Redesigning an antibody Fv against the protease Prp

A lone cysteine marked the site on the target, the ribosomal-processing cysteine protease Prp from an unclassified Spiroplasma. The structures and binding outcomes described here are predictions, with no affinity measurements behind them.

Target sequence: MVKAKIFKKENKINSFVISGHANLKDHGEDLVCAAITGIVSGSLNALDIKFNKNIEINVDANRIEIKVIIEDNLLNHLLEFMIIQLETIEVQYPKNFKIERMI

Starting Fv: VH: QVQLVQSGAEVKKPGSSVKVSCKASGGGFPFSNQFHSWVRQAPGQGLEWMGGIILVLGRKNYAQKFQGRVTITADESTSTAYMELSSLRSEDTAVYYCARAAFFDSKIVWGQGTTVTVSS VL: DIQMTQSPSSVSTSVGDRVTITCRASQDIDVSLAWYQQKPGKAPKLLIYDADNLASGVPSRFSGSGSGTDFTLTISTLQPEDFATYYCQQYFRKPRTFGGGTKVDIK

Here is the predicted structure of the unmutated complex.
């Protein structure tokens, strides 16, 4: 299962962590991985261009982490936009992908 | 059925550089959204992760031990990843493996290995 | 870097024995741990991913457990083809790091 963990501070996204592996026993799991990767990679490229001073990004094949270092309201909206897109995948593939909101 | 084919064995002098290639063939996933990594193994020793590249994100990762000496690149047009190690020492004598995996996919593909020997 | 301490470094054992290998991370890595098998002259083969998931085509006598800092690979009934060197690898944070390896030899 792939899991995204969202950490908030004062009702703003403070960090986002996505990690894990899809279950290879189910047909179509490579499509879920591709969809998640497309959303996250596109968002990371945009954030790196527009907000590179505000964020720390750590990337590996099985784990991607975004930490907010300097808060910005537009940055927070863009992170929410990415999460809403990922929620679309979660609704369609709840056995393969889960979003968890941490305290 | 993805296959990774690495360049042939090399013998190098201390202080020189080596560039190992890793060509991908077959498979159904775009080369650019794969994680391409390099691992080495000295004779009689364990596995050592060197670094990797993710083309679609424009990101490279290097182990601290190799920072400043290793360069990992990739060419999407030829589906080939490269690892170049500079300022070679006798301790760099090893088998060098390439590996690749799609994001969040447990399937990993390994190359056959490339022996690099560093001797006077 | 996250250091992975693997034990034992070697074990002499017999076909049919239960083999247990441990791996300890220098910091919490959640479940971001893989186990590899390697035979001489060959590339590593993935056995276990995310601490306890069996890779495709791997026999069920292999199992993994653990989370956080302490992880275990178990071979329930050792077969002749299982004599090899086993490595753990963490992928929680860059750079990825391997354990030192455990050589499983015939007694």
């Amino acid at each position: 299962m792939v899991k995204a963990k969202i950490f908030k501070k004062e009702n703003k996204i403070n960090s986002f962590v996505i990690s894990g592996h899809a279950n290879l026993k189910d047909h179509g799991e490579d499509l879920v991985c591709a969809a998640i990767t497309g959303i996250v990679s596109g968002s990371l490229n945009a954030l790196d261009i527009k907000f590179n001073k505000n964020i720390e990004i750590n990337v590996d094949a099985n784990r991607i982490e975004i930490k907010v270092i300097i808060e910005d309201n537009l940055l927070n909206h863009l992170l929410e936009f990415m999460i809403i897109q990922l929620e679309t995948i979660e609704v369609q593939y709840p056995k393969n992908f889960k979003i968890e909101r941490m305290i | 059925q993805v296959q990774l084919v690495q360049s042939g064995a090399e013998v190098k002098k201390p202080g020189s550089s080596v560039k190992v290639s890793c060509k991908a063939s077959g498979g159904g996933f775009p080369f650019s959204n794969q994680f391409h990594s390099w691992v080495r193994q000295a004779p009689g020793q364990g596995l050592e992760w060197m670094g990797g590249i993710i083309l679609v994100l424009g990101r490279k990762n290097y182990a601290q031990k190799f920072q400043g000496r290793v360069t990992i690149t990739a060419d999407e047009s030829t589906s080939t990843a490269y690892m170049e190690l500079s300022s070679l020492r006798s301790e760099d004598t090893a088998v060098y493996y390439c590996a690749r995996a799609a994001f969040f996919d447990s399937k990993i593909v390994w190359g056959q290995g490339t022996t690099v020997t560093v001797s006077s | 870097d996250i250091q992975m301490t693997q034990s034992p470094s070697s074990v002499s054992t017999s076909v049919g024995d239960r083999v247990t290998i441990t791996c300890r991370a220098s910091q919490d890595i959640d479940v971001s741990l893989a186990w590899y098998q390697q035979k001489p002259g060959k590339a590593p083969k993935l056995l276990i991913y995310d601490a306890d998931n069996l890779a495709s085509g791997v026999p069920s006598r292999f199992s993994g457990s653990g989370s956080g800092t302490d992880f275990t690979l178990t071979i329930s009934t050792l077969q002749p083809e299982d004599f090899a060197t086993y490595y753990c690898q963490q992928y929680f944070r860059k750079p990825r790091t391997f354990g030192g390896g455990t050589k499983v030899d015939i007694k």

Numbering runs sequentially along each chain, without an antibody scheme, and residues with no chain label are the target's.

At the start, heavy-chain Phe104 in CDR-H3 sat among Val2, Ile18, Ile36 and Ile64, making backbone hydrogen bonds with Ala22 and Ala61. In CDR-H2, heavy-chain Leu57 lay against Ser41, Leu44 and Val59, and heavy-chain Arg59 formed a salt bridge with Asp48. The light chain met His21, Asp60 and Asn62.

The first variant combined heavy-chain L57S, A102P, F104H and D105T, and scored far below the start. It could not be placed reliably, so its contacts were unknown. Putting polar side chains at two largely hydrophobic contacts may have contributed.

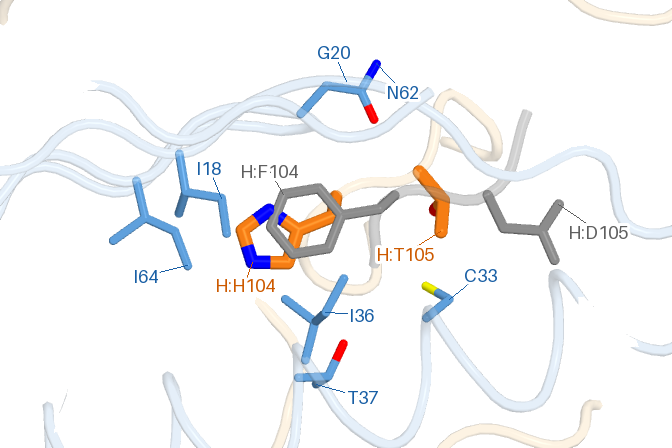
Heavy-chain F104H and D105T, with old side chains gray, new ones orange, and target residues including Ile18, Cys33 and Ile64 blue. Throughout, dashed lines are the polar contacts of just the one model drawn; the discussion ignores those that don't recur across predictions.

Heavy-chain L57F, A101Q and P-loop-independent changes aside, the next variant in full was heavy-chain L57F, A101Q and F103P with light-chain F92R, and its predicted affinity was higher than the start's. Heavy-chain Phe57 kept the leucine's partners and added Thr37, Val40 and Ile64, while heavy-chain Pro103 gave up Val59, Ala61 and Ile64, keeping Thr37. In effect, a ring from CDR-H2 took over surface that a ring from CDR-H3 had covered. Heavy-chain Gln101 only grazed the target, and light-chain Arg92 lay against Arg63 despite their like charges. All four mutations were carried forward.

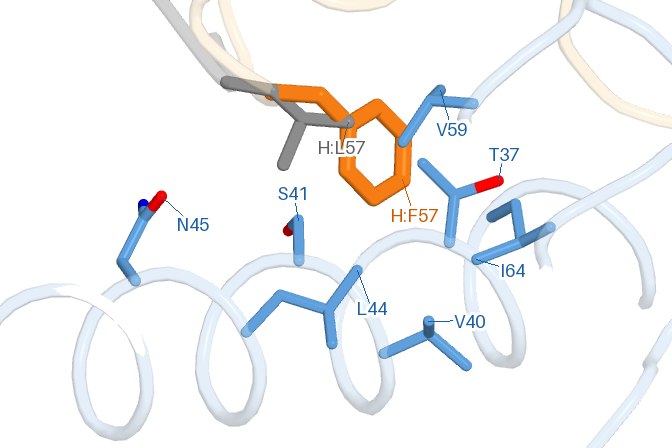
Heavy-chain L57F with Thr37, Val40, Leu44, Val59 and Ile64.

Heavy-chain F29S and D105Q came next and scored above that design. The serine let go of Asp30 and Ala34, but the glutamine settled against Asp30 and Cys33, where the aspartate had made only glancing contacts. Heavy-chain Phe104 also reached Cys33. A longer, neutral side chain plausibly suited the acidic neighbourhood of Asp30. Both mutations stayed.

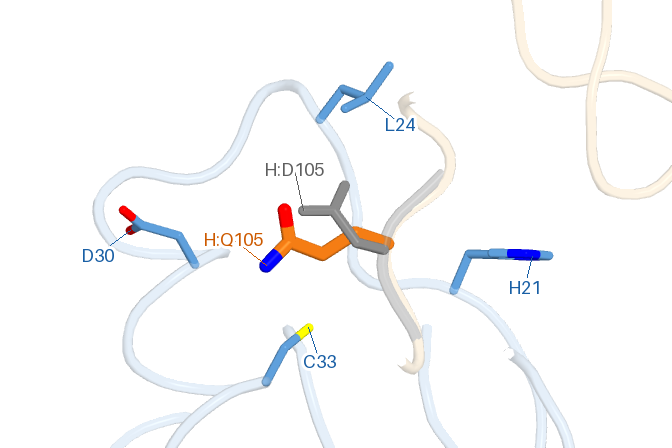
Heavy-chain D105Q with His21, Leu24, Asp30 and Cys33.

With heavy-chain N33V, F57L and F104Y plus light-chain D50T, predicted affinity was far lower than for the best design so far. Two well-packed phenylalanines and a hydrogen-bond partner of His21 had been replaced, but no dependable structure emerged to show which mattered.

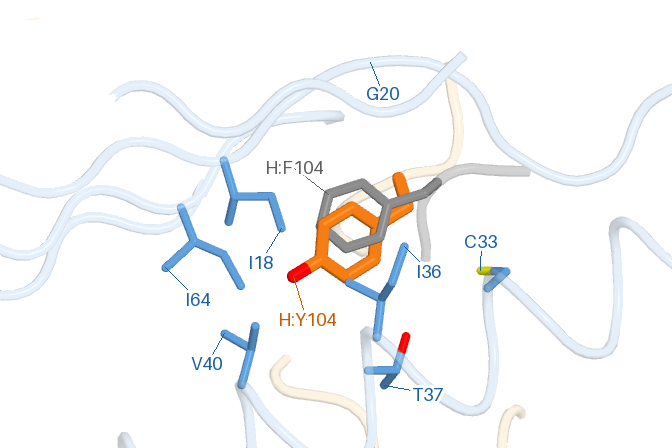
Heavy-chain F104Y with Ile18, Cys33, Ile36 and Ile64.

Heavy-chain F35L and F104L with light-chain Y49V and D50Y also scored far below the best design so far. The original residues had contacted Ala61, the hydrophobic pocket, His21 and Leu24. The variant's placement was too uncertain to explain the loss.

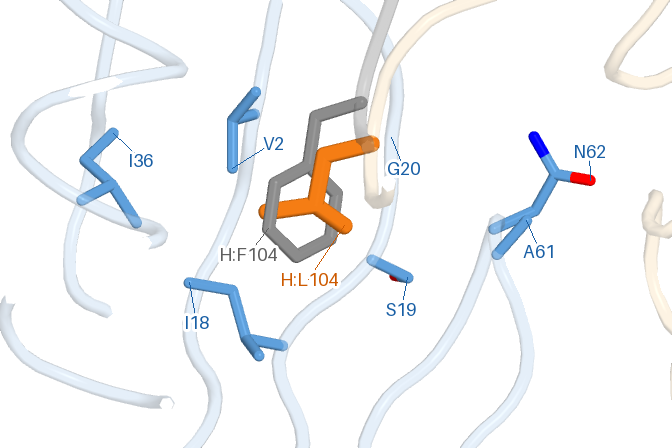
Heavy-chain F104L with Val2, Ile18 and Ile36.

Pairing heavy-chain Q105D with S106K gave far lower predicted affinity. The restored aspartate lost the packing against Asp30 and Cys33, and heavy-chain Phe104 lost Cys33 too, although the lysine kept His21 and added Leu24. This supported a role for the glutamine without isolating it.

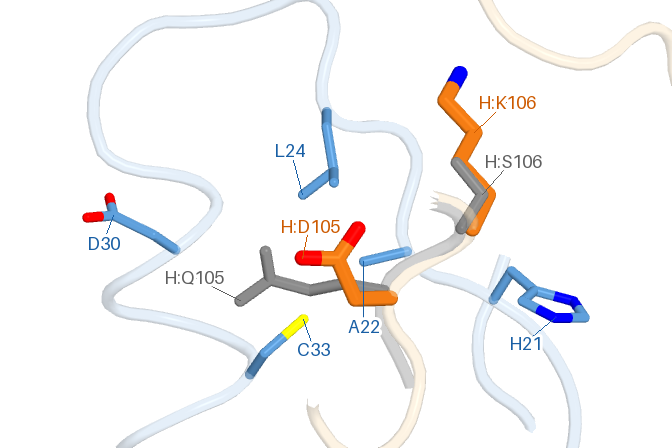
Heavy-chain Q105D and S106K with His21, Leu24, Asp30 and Cys33.

A variant carrying heavy-chain I54F, V56Q, R59Y and F104L scored far below the best design so far. Heavy-chain Leu104 kept the backbone hydrogen bonds but no longer reached Cys33, Ile36, Asn62 or Ile64, suggesting an underfilled pocket. Heavy-chain Phe54 gained packing against Val59, but the Asp48 salt bridge disappeared, heavy-chain Gln56 only brushed Ser41, and heavy-chain Phe57 withdrew from Thr37, Val40 and Ile64.

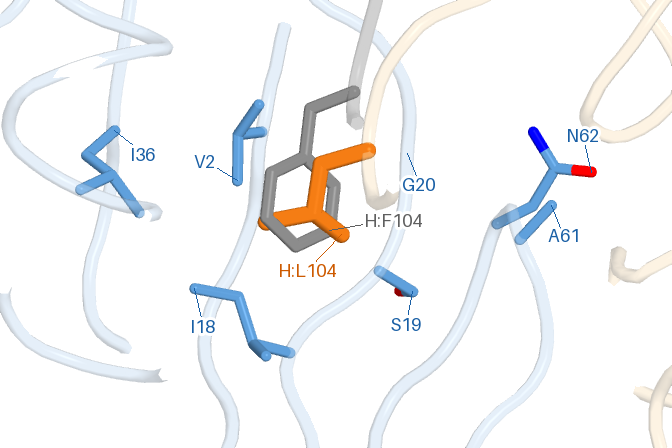
Heavy-chain F104L with Val2, Ile18, Ser19 and Ala61.

For heavy-chain F57L with R59Y, predicted affinity was lower. The leucine fell short of Thr37, Val40 and Ile64. The tyrosine kept Val59 but lost Ile57 and, being uncharged, could not form a salt bridge with Asp48. Either mutation could have been responsible.

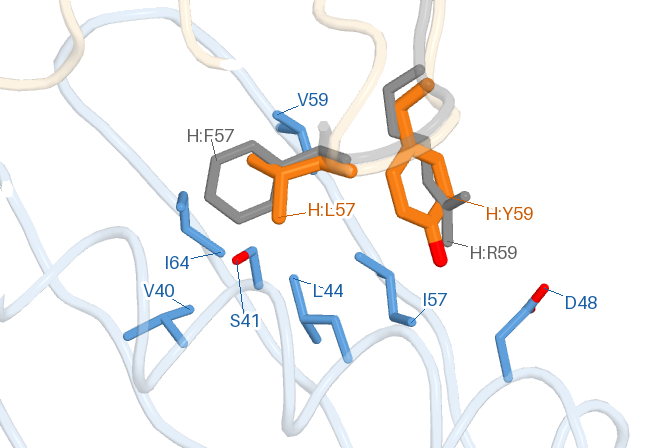
Heavy-chain F57L and R59Y with Val40, Asp48, Val59 and Ile64.

Heavy-chain I54L and R59K, together with light-chain Y49E and Y91A, scored below the best design so far. The lysine kept the positive charge yet lost the Asp48 salt bridge, hydrogen-bonding to the backbone of Ile57 instead, so arginine's reach may have mattered. Light-chain Glu49 hydrogen-bonded to His21 but left Leu24, and light-chain Ala91 gave up packing against His21 and Asn62. Heavy-chain Leu54 closed on Val59, while heavy-chain Phe57 lost Thr37 and Val40.

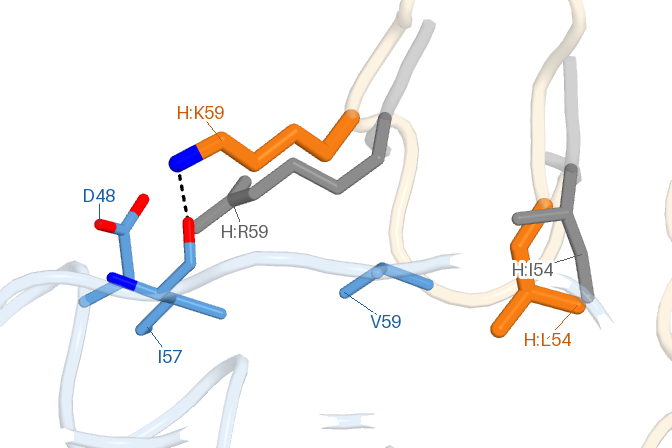
Heavy-chain R59K and I54L with Asp48, Ile57 and Val59.

With heavy-chain N33E and F35Y plus light-chain S32E and R96W, predicted affinity was higher than for the best design so far. Light-chain Glu32 formed a salt bridge with Arg63, where the serine had had no lasting contact. Light-chain Trp96 rested against Asp60, giving up the arginine's salt bridge there and its hydrogen bond to Asn62, but light-chain Lys94 now paired with Asp60. Heavy-chain Tyr35 added Asp60 to its Ala61 contact, and heavy-chain Glu33 found no steady partner. Elsewhere, a backbone hydrogen bond formed between heavy-chain Val56 and Asn45, and heavy-chain Asn61 lost its bond to Val59. Better charge pairing was a plausible cause, and all four mutations were kept.

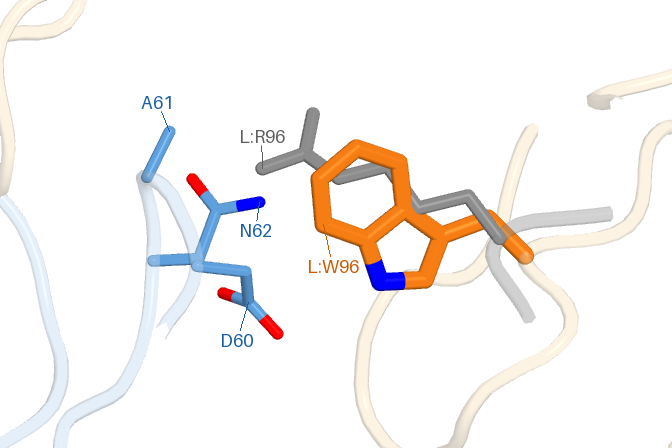
Light-chain R96W with Asp60, Ala61 and Asn62.

Heavy-chain Y35H, F57P and P103E with light-chain Y91W scored far below this new design. The proline merely skimmed Ser41 and Leu44, where phenylalanine had spanned helix and strand, and neighbouring heavy-chain Val56 lost Ser41 and Asn45. The tryptophan kept His21 and Asn62. New hydrogen bonds, from the histidine to the Ala61 backbone and the glutamate to Thr37, apparently could not repay the lost packing.

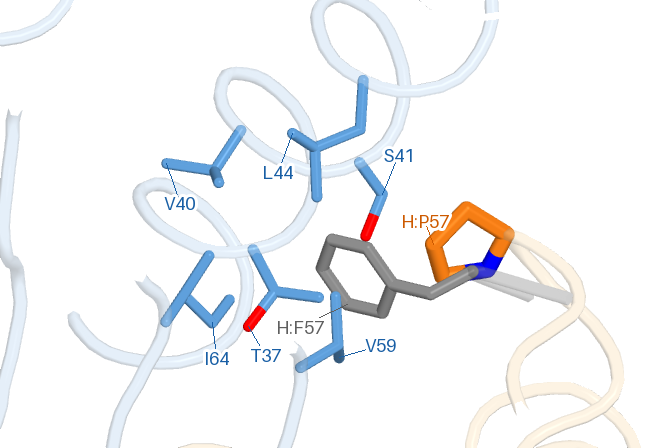
Heavy-chain F57P with Val40, Ser41, Leu44 and Val59.

Predicted affinity was lower after heavy-chain F57W, P103V and F104W with light-chain Y49H. Both tryptophans kept most or all of the phenylalanines' contacts and added hydrogen bonds, and the valine, like the proline, hardly engaged, so these contacts did not explain the drop. The cost may have lain nearby: heavy-chain Val56 lost Ser41 and Asn45, heavy-chain Gln105 lost Asp30, and light-chain His49 left Leu24 and only grazed His21.

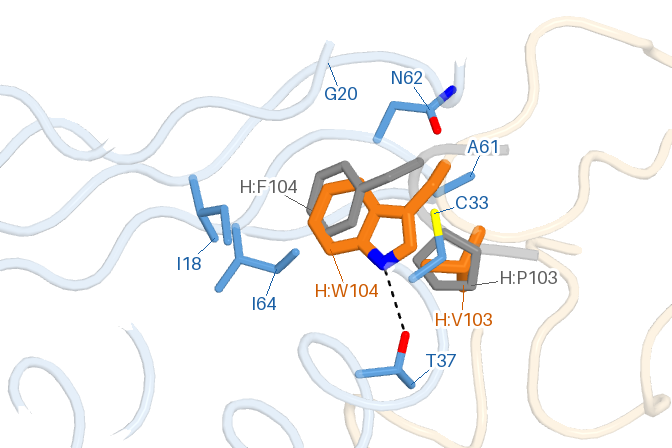
Heavy-chain F104W and P103V with Ile18, Cys33, Thr37 and Asn62.

The combination of heavy-chain F57L, P103A and F104Y with light-chain Y49F scored far below the best design so far. Heavy-chain Tyr104 packed only against Val2, Ile18 and Ile36 and lost the backbone bond to Ala61, as though the pocket accommodated its hydroxyl poorly. Heavy-chain Leu57 again missed Thr37, Val40 and Ile64, and light-chain Phe49 lost Leu24.

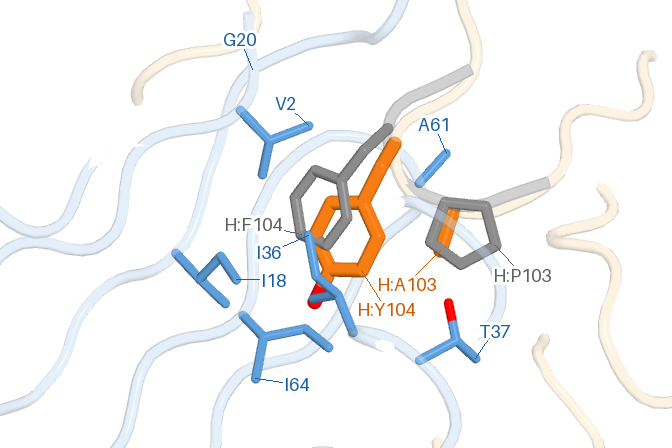
Heavy-chain F104Y and P103A with Val2, Ile18, Ile36 and Ala61.

Heavy-chain Y35F with F104V gave far lower predicted affinity and no trustworthy model of the complex. Because heavy-chain Phe35 had been tolerated in earlier designs, the likelier cause was the valine, probably too short to fill the pocket.

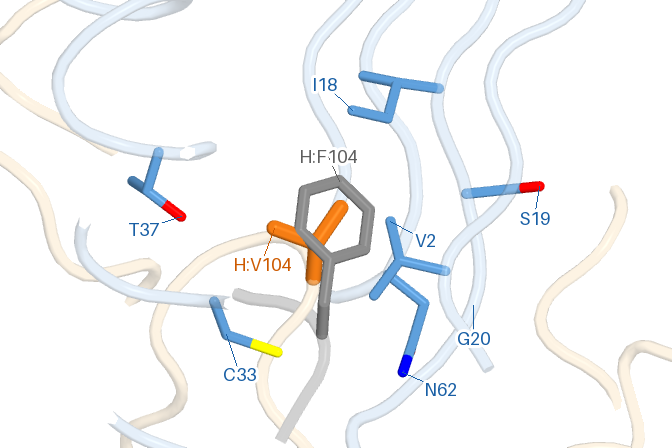
Heavy-chain F104V with Val2, Ile18, Cys33 and Asn62.

Heavy-chain N61G and P103R with light-chain Y49R and A55Q scored far below the best design so far. Of the replaced residues, only light-chain Tyr49 had packed closely, against His21 and Leu24. The long, charged arginines may have been hard to accommodate, but the binding mode was unresolved.

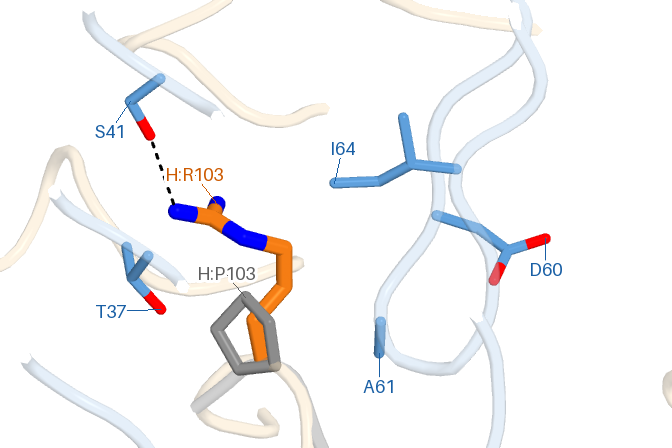
Heavy-chain P103R with Thr37, Ser41, Asp60 and Ile64.

The best design overall was the tenth variant, with far higher predicted affinity than the start. It carried heavy-chain F29S, N33E, F35Y, L57F, A101Q, F103P and D105Q, and light-chain S32E, F92R and R96W.

Final Fv: VH: QVQLVQSGAEVKKPGSSVKVSCKASGGGSPFSEQYHSWVRQAPGQGLEWMGGIILVFGRKNYAQKFQGRVTITADESTSTAYMELSSLRSEDTAVYYCARQAPFQSKIVWGQGTTVTVSS VL: DIQMTQSPSSVSTSVGDRVTITCRASQDIDVELAWYQQKPGKAPKLLIYDADNLASGVPSRFSGSGSGTDFTLTISTLQPEDFATYYCQQYRRKPWTFGGGTKVDIK

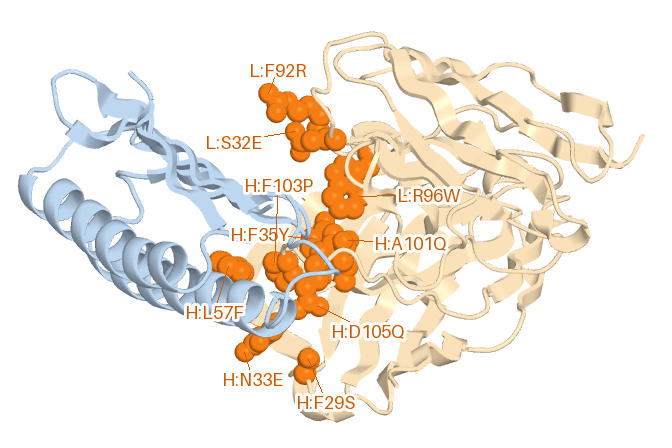
The final complex, with the target pale blue, the binder pale orange and side chains that differ from the start as orange spheres.

No mutation was tested alone, so the preferences at individual positions are inferences. Above all, the predictions favored two phenylalanines: heavy-chain Phe104 in the pocket lined by Val2, Ile18, Cys33, Ile36 and Ile64, with its backbone bonded to Ala22 and Ala61, and heavy-chain Phe57 spanning the helix from Thr37 to Leu44 and the strand residues Val59 and Ile64.

Around them, the predictions favored neutral heavy-chain Gln105 against Asp30 and Cys33, light-chain Tyr49, Asp50 and Tyr91 around His21, and the aromatic heavy-chain Tyr35 and light-chain Trp96 against Asp60. Complementary charges completed the interface: heavy-chain Arg59 with Asp48, light-chain Glu32 with Arg63, and light-chain Lys94 with Asp60. They argued against replacing either phenylalanine with anything smaller, more polar or bulkier, against returning aspartate to heavy-chain position 105, and against giving up the Asp48 salt bridge or trading broad packing for extra hydrogen bonds.